The target is an EthD domain-containing protein from Byssothecium circinans.

Target sequence: MAFNDCDCIREYLARYPSHKVGFVVYRLTYKDDTEWAKFMDHLNAITRKKLERTSDDDLFASIDWSVQDDPSLDGLDTDQVRERFQQWVKDDSAGYDRKAASDVYPRHMACVAVDQSHVDMVLQDISSSDANYRPQAFVQLVSINRREYINDRKRDGYMFPDLRSLFPRIYSLLEAPGWESAYRDCM

Starting antibody Fv, with heavy (H:) and light (L:) chains each numbered sequentially and target residues left unprefixed: VH: QVQLVQSGAEVKKPGSSVKVSCKASGYSFTRYQIHWVRQAPGQGLEWMGVINPYSGRTDYNQRFKGRVTITADESTSTAYMELSSLRSEDTAVYYCARTLFGGGLLAYWGQGTLVTVSS VL: DIVMTQTPLSLSVTPGQPASISCRSSRSLVNDFGSNLLHWYLQKPGQSPQLLIYKGAYRDIGVPDRFSGSGSGTDFTLKISRVEAEDVGVYYCSQNLDGPPTFGQGTKLEIK

The two are predicted to dock like this:
Amino acid sequence: MAFNDCDCIREYLARYPSHKVGFVVYRLTYKDDTEWAKFMDHLNAITRKKLERTSDDDLFASIDWSVQDDPSLDGLDTDQVRERFQQWVKDDSAGYDRKAASDVYPRHMACVAVDQSHVDMVLQDISSSDANYRPQAFVQLVSINRREYINDRKRDGYMFPDLRSLFPRIYSLLEAPGWESAYRDCM
Amino acid sequence: QVQLVQSGAEVKKPGSSVKVSCKASGYSFTRYQIHWVRQAPGQGLEWMGVINPYSGRTDYNQRFKGRVTITADESTSTAYMELSSLRSEDTAVYYCARTLFGGGLLAYWGQGTLVTVSS
Amino acid sequence: DIVMTQTPLSLSVTPGQPASISCRSSRSLVNDFGSNLLHWYLQKPGQSPQLLIYKGAYRDIGVPDRFSGSGSGTDFTLKISRVEAEDVGVYYCSQNLDGPPTFGQGTKLEIK
């Protein structure tokens, strides 16, 4: 059996069995709670389907999106989200096991930011009945670092992964080999 | 099962070069760094350098600067360490090791390759 | 380079008795996340090194709980609560915080 994205995640969980995986999700839009619920249902459905494809659907139980759902987050920019995430990571790292993993834990390396445009793309994707429809939805993935190295050059620390690639693909690439690999896969 | 299988022991003359191979299996080769660590007889461990097989980037212990070249061949899932201008002090067991995560923790080690440098 | 100093360099222990090995670094090994980037390896006779304890205190998979690590900053300790025959070998502390990774000189553990 070939080594896959989920095998990276399982290797991590073998050392940190009580840890959760998946990205912290920042809700940046408060226009409509029903639309938000549809976004979250779709994220979970896509993620479960991806895991089922490789017979790794048991990993779904280890995912925690830890949705940050507070109206004060409405419309925050990337730097403001990063600032909130840096504090969240500090608070989460207070746990013994999480501190031990802090420099190798993708959940501490980046978070997901979702504004109304991302929700709208999901609503468009789920409304199509055309067999030839190509899903368009993506989200912003915000690095804990303001700048990241790509090809030996510092770039702004964010990317826009396709929702279908977010987990396990992008998540596992952040673990190994790192941000640049995830960024290039995202392109 | 992650495995790192190294090439066999070598006997070399001073001034020559040696190239040790490290064939990886049981994982996606380009995902994890490969480090090289050596151990002279009766001595401790000495880090030599690292390669990121994804990017091809390397970093070397300055003690070996100019004499060590680490490479990787994705098509064969094999890393190589070449040490040039050999001296008797280079007699050692040479290990390759894969990192545990994207960090510098060396969780999976090859069996070691004895390189003996003698006239 | 960060210098890692182990004491003692050799230790002879009666089976069932505790053992303690110290490691001191020339600089603090605490990273920006508050983690100690200090690790312990065991090299059993005729074998390759194996990771034992990472980040000062965390046992790798398969490592018995009689092994424990403690300490922070510059002073670290590896303890074996009850030494067994299989624990024979050379123990190395190692850092990967800054510069080239470096190892302590090793502590050889033998059974009396």

All structures and binding effects here are model predictions, not experimental findings.

H:Arg31Asn with H:Tyr32Met is predicted to reduce affinity sharply relative to the starting design, our baseline. In CDR-H1, H:Arg31 forms a salt bridge with the target's Asp5 and a hydrogen bond to Ser172, while H:Tyr32 rests against Phe3 and Ala176. The mutant cannot be placed reliably, perhaps for lack of the charge, the ring or both.

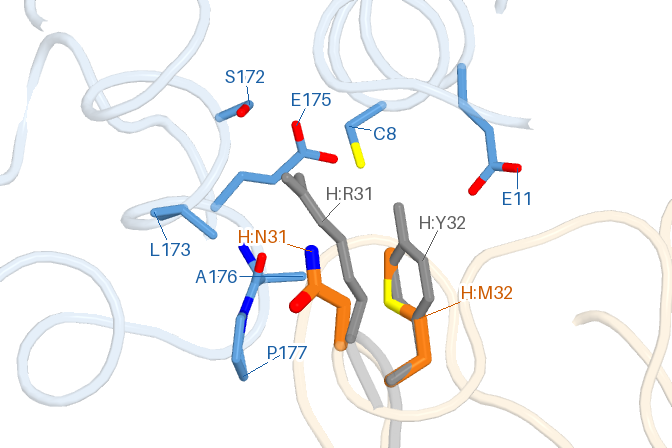
H:Arg31Asn and H:Tyr32Met overlaid on the earlier pose near Cys8, Ser172 and Ala176, with old side chains gray, new ones orange and target residues blue. The close-ups each come from a single predicted structure, whose polar contacts are dashed; the text counts only contacts that most of the models share.

After H:Gly102Tyr and L:Ile61Thr, predicted binding deteriorates greatly. H:Gly102 in CDR-H3 makes a backbone-to-backbone hydrogen bond with Glu175, and L:Ile61 in CDR-L2 lies against Arg15. No dependable pose emerges. A rigid ring may fit poorly here, or the smaller, polar threonine may cover Arg15 less well.

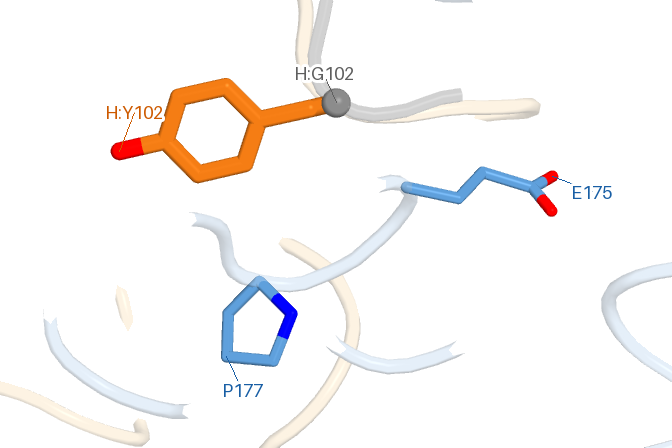
H:Gly102Tyr with the target's Glu175 and Pro177.

By the model's reckoning, the H:Phe101Glu, L:Ser35Thr mutant is a far weaker binder than the baseline. H:Phe101 nestles among Tyr12, Arg15, Tyr16, Val104 and Glu175, while L:Ser35 in CDR-L1 hydrogen-bonds to Ser102 and the Lys99 backbone. The mutant's pose is uncertain. Burying a carboxylate in an aromatic pocket beside Glu175 is plausibly costly, though the threonine may contribute.

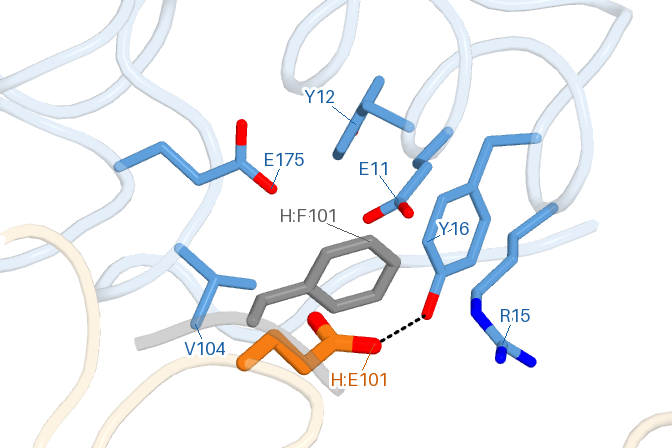
H:Phe101Glu with the target's Tyr12, Arg15, Tyr16, Val104 and Glu175.

Consider H:Tyr27Val. It makes little difference to predicted binding, and the baseline stays. Valine keeps this CDR-H1 position against Phe3, suggesting that the ring is dispensable here. The pose shifts, trading some contacts for others: H:Tyr32 gains a hydrogen bond to Glu175, while H:Arg57 loses its salt bridge with Asp152.

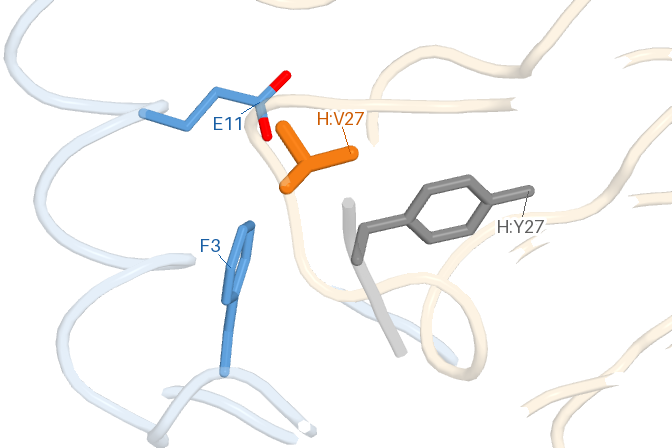
H:Tyr27Val with the target's Phe3 and Glu11.

The computed outcome of H:Tyr54Ser with H:Arg57Asp is a loss of binding. In CDR-H2, H:Tyr54 spreads over Pro177, Glu180, Ser181 and Arg184, and H:Arg57 pairs with Asp152. Neither replacement holds a lasting contact, and the pose moves. Serine probably lacks the reach, and aspartate reverses the charge that suited Asp152.

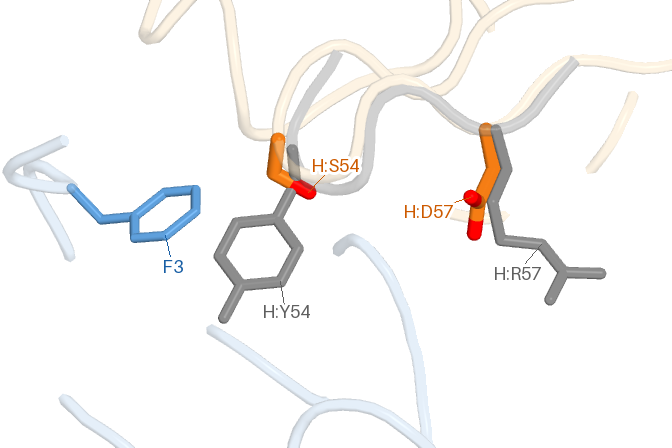
H:Tyr54Ser and H:Arg57Asp, with the old binder overlaid on the new pose and the target's Phe3 shown.

With H:Ala107Trp and L:Tyr54Trp, modelled binding suffers badly. H:Ala107 in CDR-H3 has no persistent target contact, and the framework residue L:Tyr54 only grazes Arg15 and Tyr16. The model finds no convincing pose. These sparse contacts do not explain the loss, although the bulky indoles could crowd the neighboring loops.

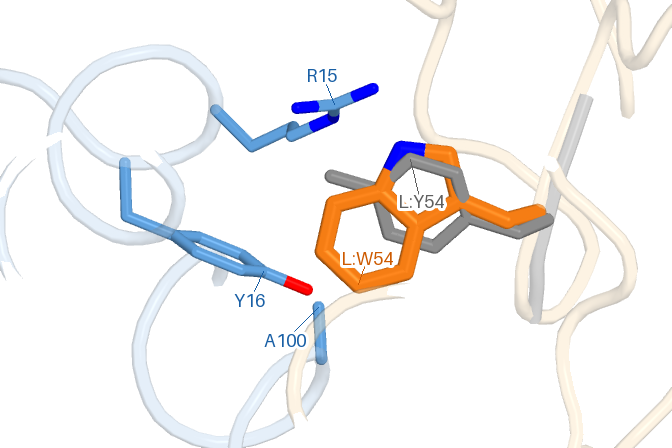
L:Tyr54Trp overlaid on the earlier pose beside the target's Arg15, Tyr16 and Ala100.

H:Tyr32Leu with L:Tyr58Val is predicted to reduce affinity greatly. H:Tyr32 covers Phe3 and Ala176, while L:Tyr58 in CDR-L2 leans on Tyr96 and Ala100 and hydrogen-bonds to the Tyr96 backbone. The mutant has no reliable pose. Both replacements are hydrophobic, so the missing ingredient may be a flat ring or its hydroxyl.

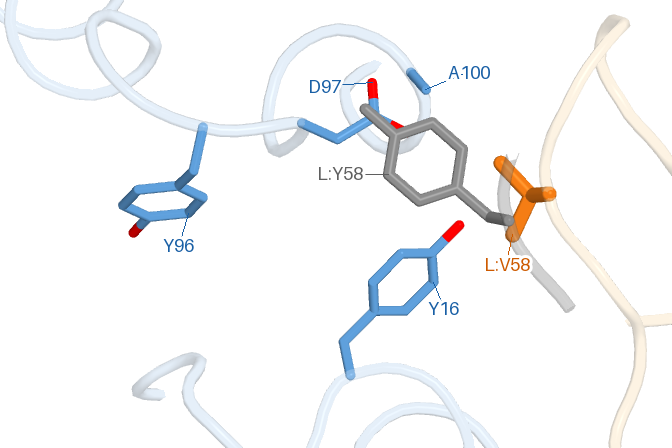
L:Tyr58Val with the target's Tyr16, Tyr96, Asp97 and Ala100.

After H:Leu100Met and H:Gly102Lys, predicted binding improves greatly, and this mutant becomes the baseline. In CDR-H3, methionine lies against Arg15 as leucine did. Lysine keeps the backbone bond to Glu175, adds a hydrogen bond to the Asp103 backbone and packs against Val104, Met109 and Pro177. Its flexible chain seems to fill space that glycine left empty, though neither change is tested alone. Elsewhere, H:Arg31 and H:Tyr54 gain contact with Leu173, while H:Tyr27 loosens from Phe3.

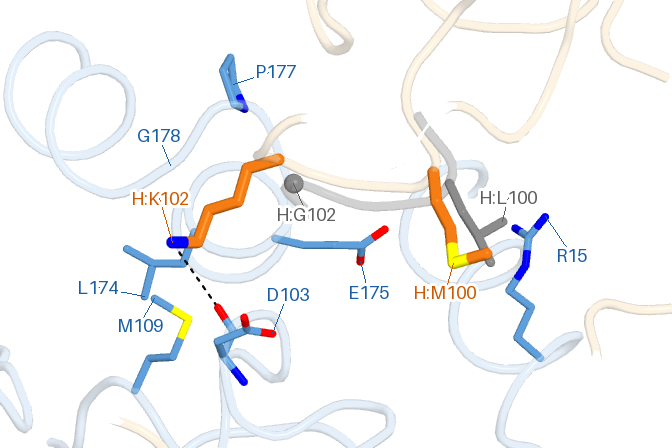
H:Gly102Lys and H:Leu100Met with the target's Arg15, Asp103, Met109, Glu175 and Pro177.

The model rates the H:Tyr54Ser, H:Met100Tyr mutant a much weaker binder than this baseline. Serine only brushes Pro177 and Ser181, where tyrosine covered both along with Leu173. H:Tyr100 contacts Glu11 and Arg15, but H:Lys102 loses its hydrogen bonds and its contact with Met109. The new ring may displace CDR-H3, compounding the thinner CDR-H2 packing.

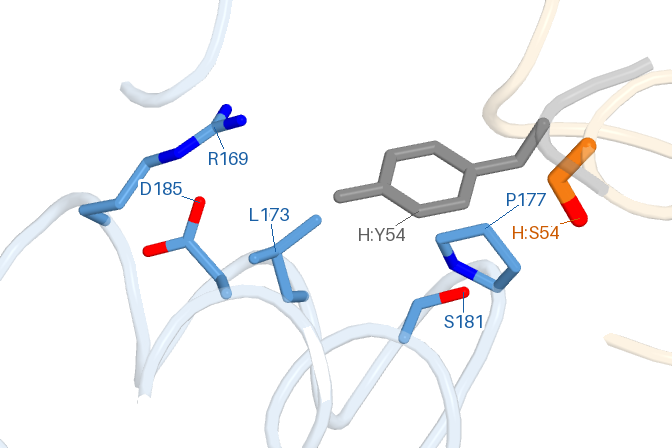
H:Tyr54Ser with the target's Arg169, Leu173, Pro177 and Ser181.

Consider H:Tyr108Arg with L:Phe33Ala. The pair severely hurts predicted binding. In the baseline, H:Tyr108 of CDR-H3 hydrogen-bonds to Glu11 and Arg15, and L:Phe33 of CDR-L1 sits against Asp103. No trustworthy pose remains. Arginine could be repelled by Arg15, and alanine gives up most of the phenylalanine's surface.

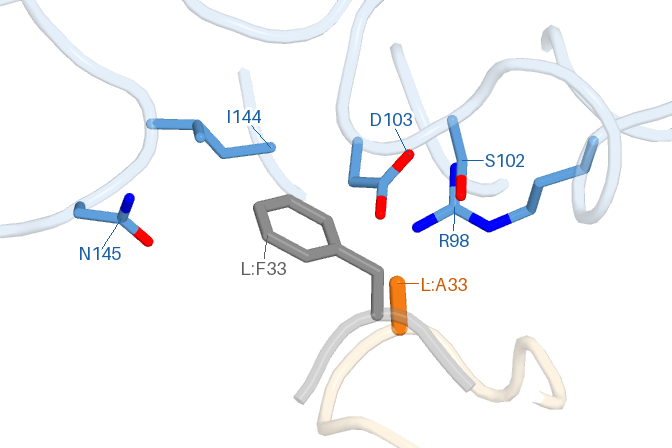
L:Phe33Ala overlaid on the earlier pose near the target's Ser102, Asp103 and Ile144.

The computed outcome of H:Tyr27Asn with L:Tyr54His is weaker binding. H:27 swaps a glancing contact with Phe3 for one with Asp7. L:Tyr54 hydrogen-bonds to Tyr16 in this baseline, whereas the shorter histidine scarcely reaches it. H:Lys102 also loses its bond to Asp103, so the missing hydrogen bonds are a likely cause.

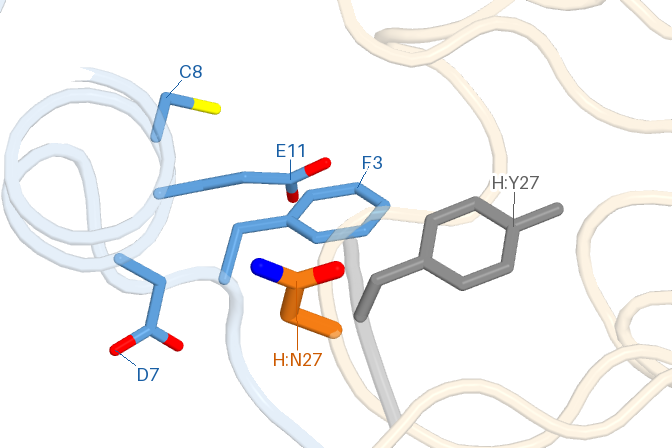
H:Tyr27Asn with the target's Phe3, Asp7, Cys8 and Glu11.

With H:Gly26Met and H:Tyr27Val, modelled binding suffers. Both original CDR-H1 residues only skim Phe3. Methionine finds no stable partner, valine lightly touches Phe3, Asn4 and Asp7, and H:Lys102 again loses its bond to Asp103. Losing glycine's flexibility may matter, but valine's earlier neutral result came on a different baseline, so the cause stays open.

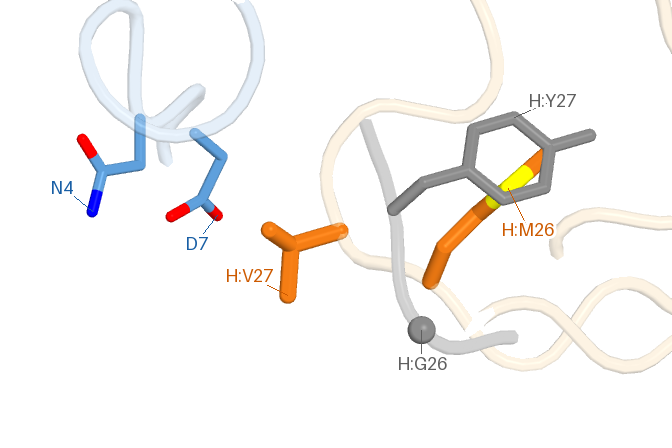
H:Tyr27Val and H:Gly26Met, with the old binder overlaid on the new pose near the target's Asn4 and Asp7.

H:Tyr54Trp with L:Asn31Tyr is predicted to reduce affinity sharply. Tryptophan keeps the packing on Leu173, Pro177 and Ser181, but tyrosine in CDR-L1 cannot reproduce the hydrogen bond from L:Asn31 to Asp103. H:Phe101 also loses contact with Tyr16, and L:Lys55 loses its bond to the Ala100 backbone. This pattern points toward the light-chain change without isolating it.

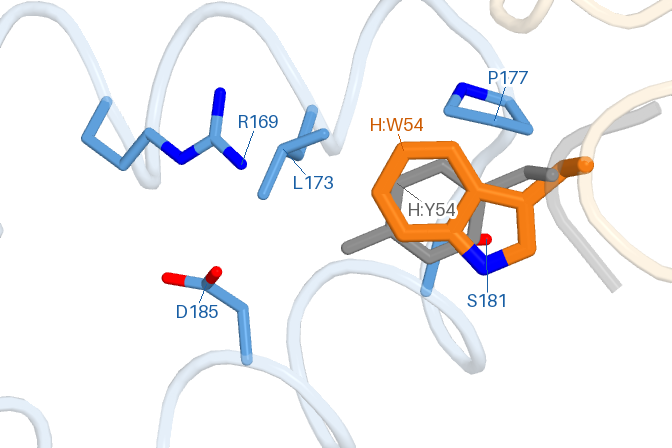
H:Tyr54Trp with the target's Arg169, Leu173, Pro177 and Ser181.

After H:Arg98Asn and L:Lys55Met, predicted binding deteriorates greatly. H:Arg98 at the base of CDR-H3 forms a salt bridge with Glu11. L:Lys55 in CDR-L2 forms one with Asp103 and also bonds to the Ala100 backbone. The mutant cannot be positioned with confidence, plausibly because neutral side chains leave these acids without their charged partners.

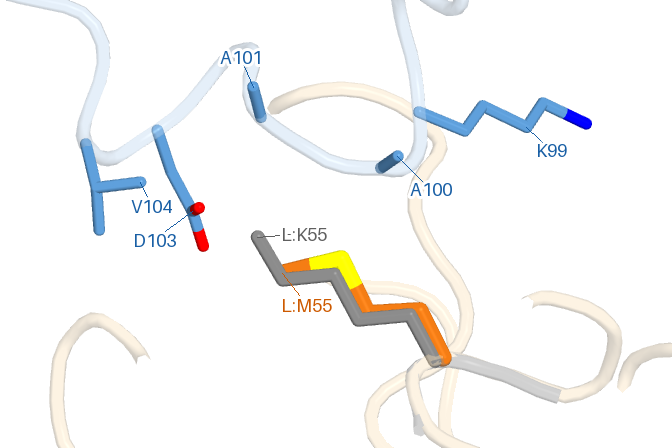
L:Lys55Met overlaid on the earlier pose beside the target's Lys99, Ala100 and Asp103.

By the model's reckoning, the L:Tyr58Asn mutant is a far weaker binder than the baseline. Tyrosine lies along Lys99 and Ala100 on a target helix, whereas asparagine just grazes Ala100. H:Tyr54 also slips off Leu173. This lone change, consistent with the earlier valine mutant, suggests that the helix needs a broad side chain against it.

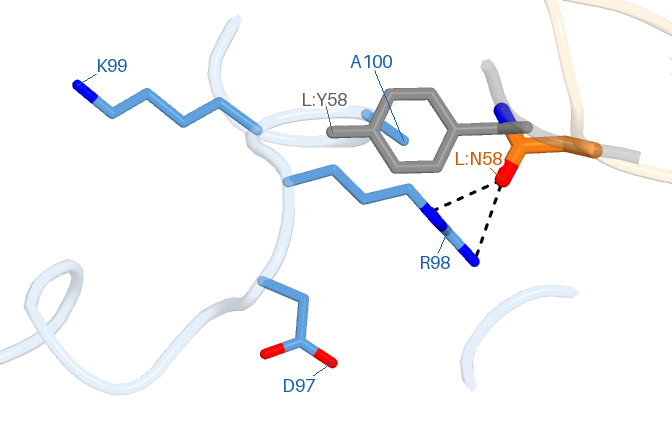
L:Tyr58Asn with the target's Asp97, Arg98, Lys99 and Ala100.

Consider H:Ser28Ala. It helps predicted binding and is carried into the baseline. Serine in CDR-H1 hardly meets Phe3, while alanine packs against it. A small nonpolar group probably suits the phenyl ring better than a hydroxyl does.

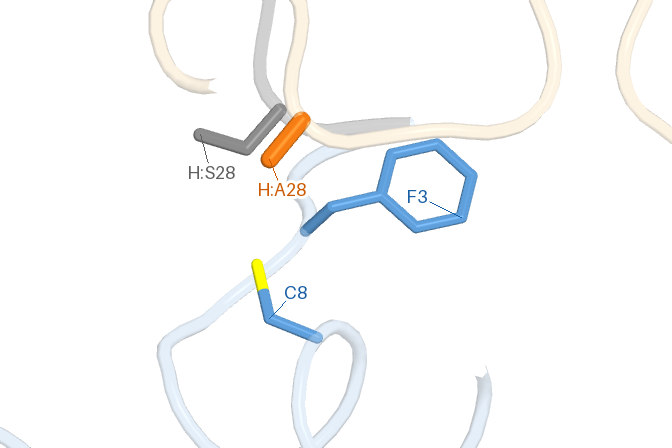
H:Ser28Ala with the target's Phe3 and Cys8.

The computed outcome of H:Thr30Asn with H:Asn52Glu is a gain in binding, and both changes are kept. The original residues, in CDR-H1 and CDR-H2 respectively, only brush Pro177. H:Asn30 makes no lasting contact, but H:Glu52 packs against the proline, perhaps through its longer carbon chain. H:Lys102 gains packing on Glu175, while H:Arg57 loses its salt bridge with Asp152. Neither change can be credited alone.

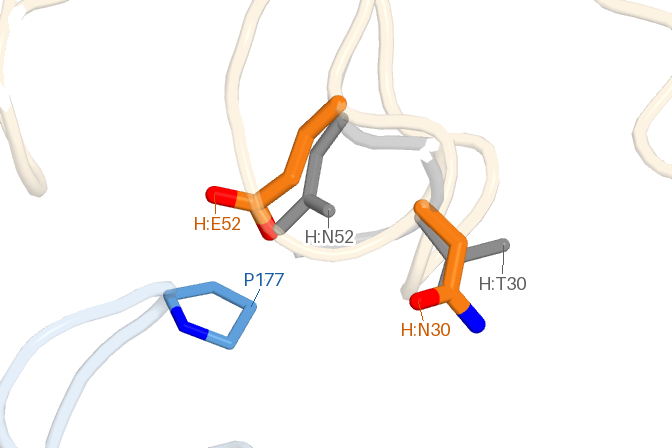
H:Asn52Glu and H:Thr30Asn with the target's Pro177.

The best design carries H:Ser28Ala, H:Thr30Asn, H:Asn52Glu, H:Leu100Met and H:Gly102Lys. It has a confidently modelled interface and is predicted to bind far better than the start.

Final sequence: VH: QVQLVQSGAEVKKPGSSVKVSCKASGYAFNRYQIHWVRQAPGQGLEWMGVIEPYSGRTDYNQRFKGRVTITADESTSTAYMELSSLRSEDTAVYYCARTMFKGGLLAYWGQGTLVTVSS VL: DIVMTQTPLSLSVTPGQPASISCRSSRSLVNDFGSNLLHWYLQKPGQSPQLLIYKGAYRDIGVPDRFSGSGSGTDFTLKISRVEAEDVGVYYCSQNLDGPPTFGQGTKLEIK

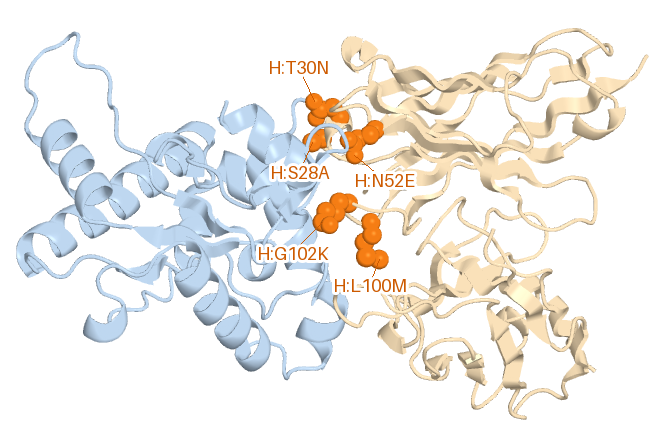
The final complex, with the target pale blue, the binder pale orange and side chains that differ from the start as orange spheres.

For this target, the predictions favor a CDR-H3 that fits closely into the center of the site. That means an aromatic H:101 among Tyr12, Tyr16 and Val104, a flexible nonpolar H:100 against Arg15, and a long, slender lysine at H:102 reaching the Asp103 backbone while keeping its own backbone bond to Glu175.

Around this core, they favor complementary charges: H:Arg31 with Asp5, H:Arg98 with Glu11, L:Lys55 with Asp103 and L:Asp60 with Arg15. Hydrogen bonds from H:Tyr108 to Glu11 and Arg15, L:Tyr54 to Tyr16 and L:Asn31 to Asp103 look worth keeping. So do rings at H:32 beside Ala176, H:54 over Leu173 and Pro177, and especially L:58 along Lys99 and Ala100. At the rim, the predictions favor alanine at H:28 against Phe3, and glutamate at H:52 against Pro177 in company with H:Asn30.

They disfavor shrinking those rings, removing the salt bridges, putting an acid at H:101 and adding bulky aromatics at H:100, H:102, H:107, L:31 or L:54. Most of these cautions rest on paired changes, so they are less certain than the single-change evidence at L:58 and H:28.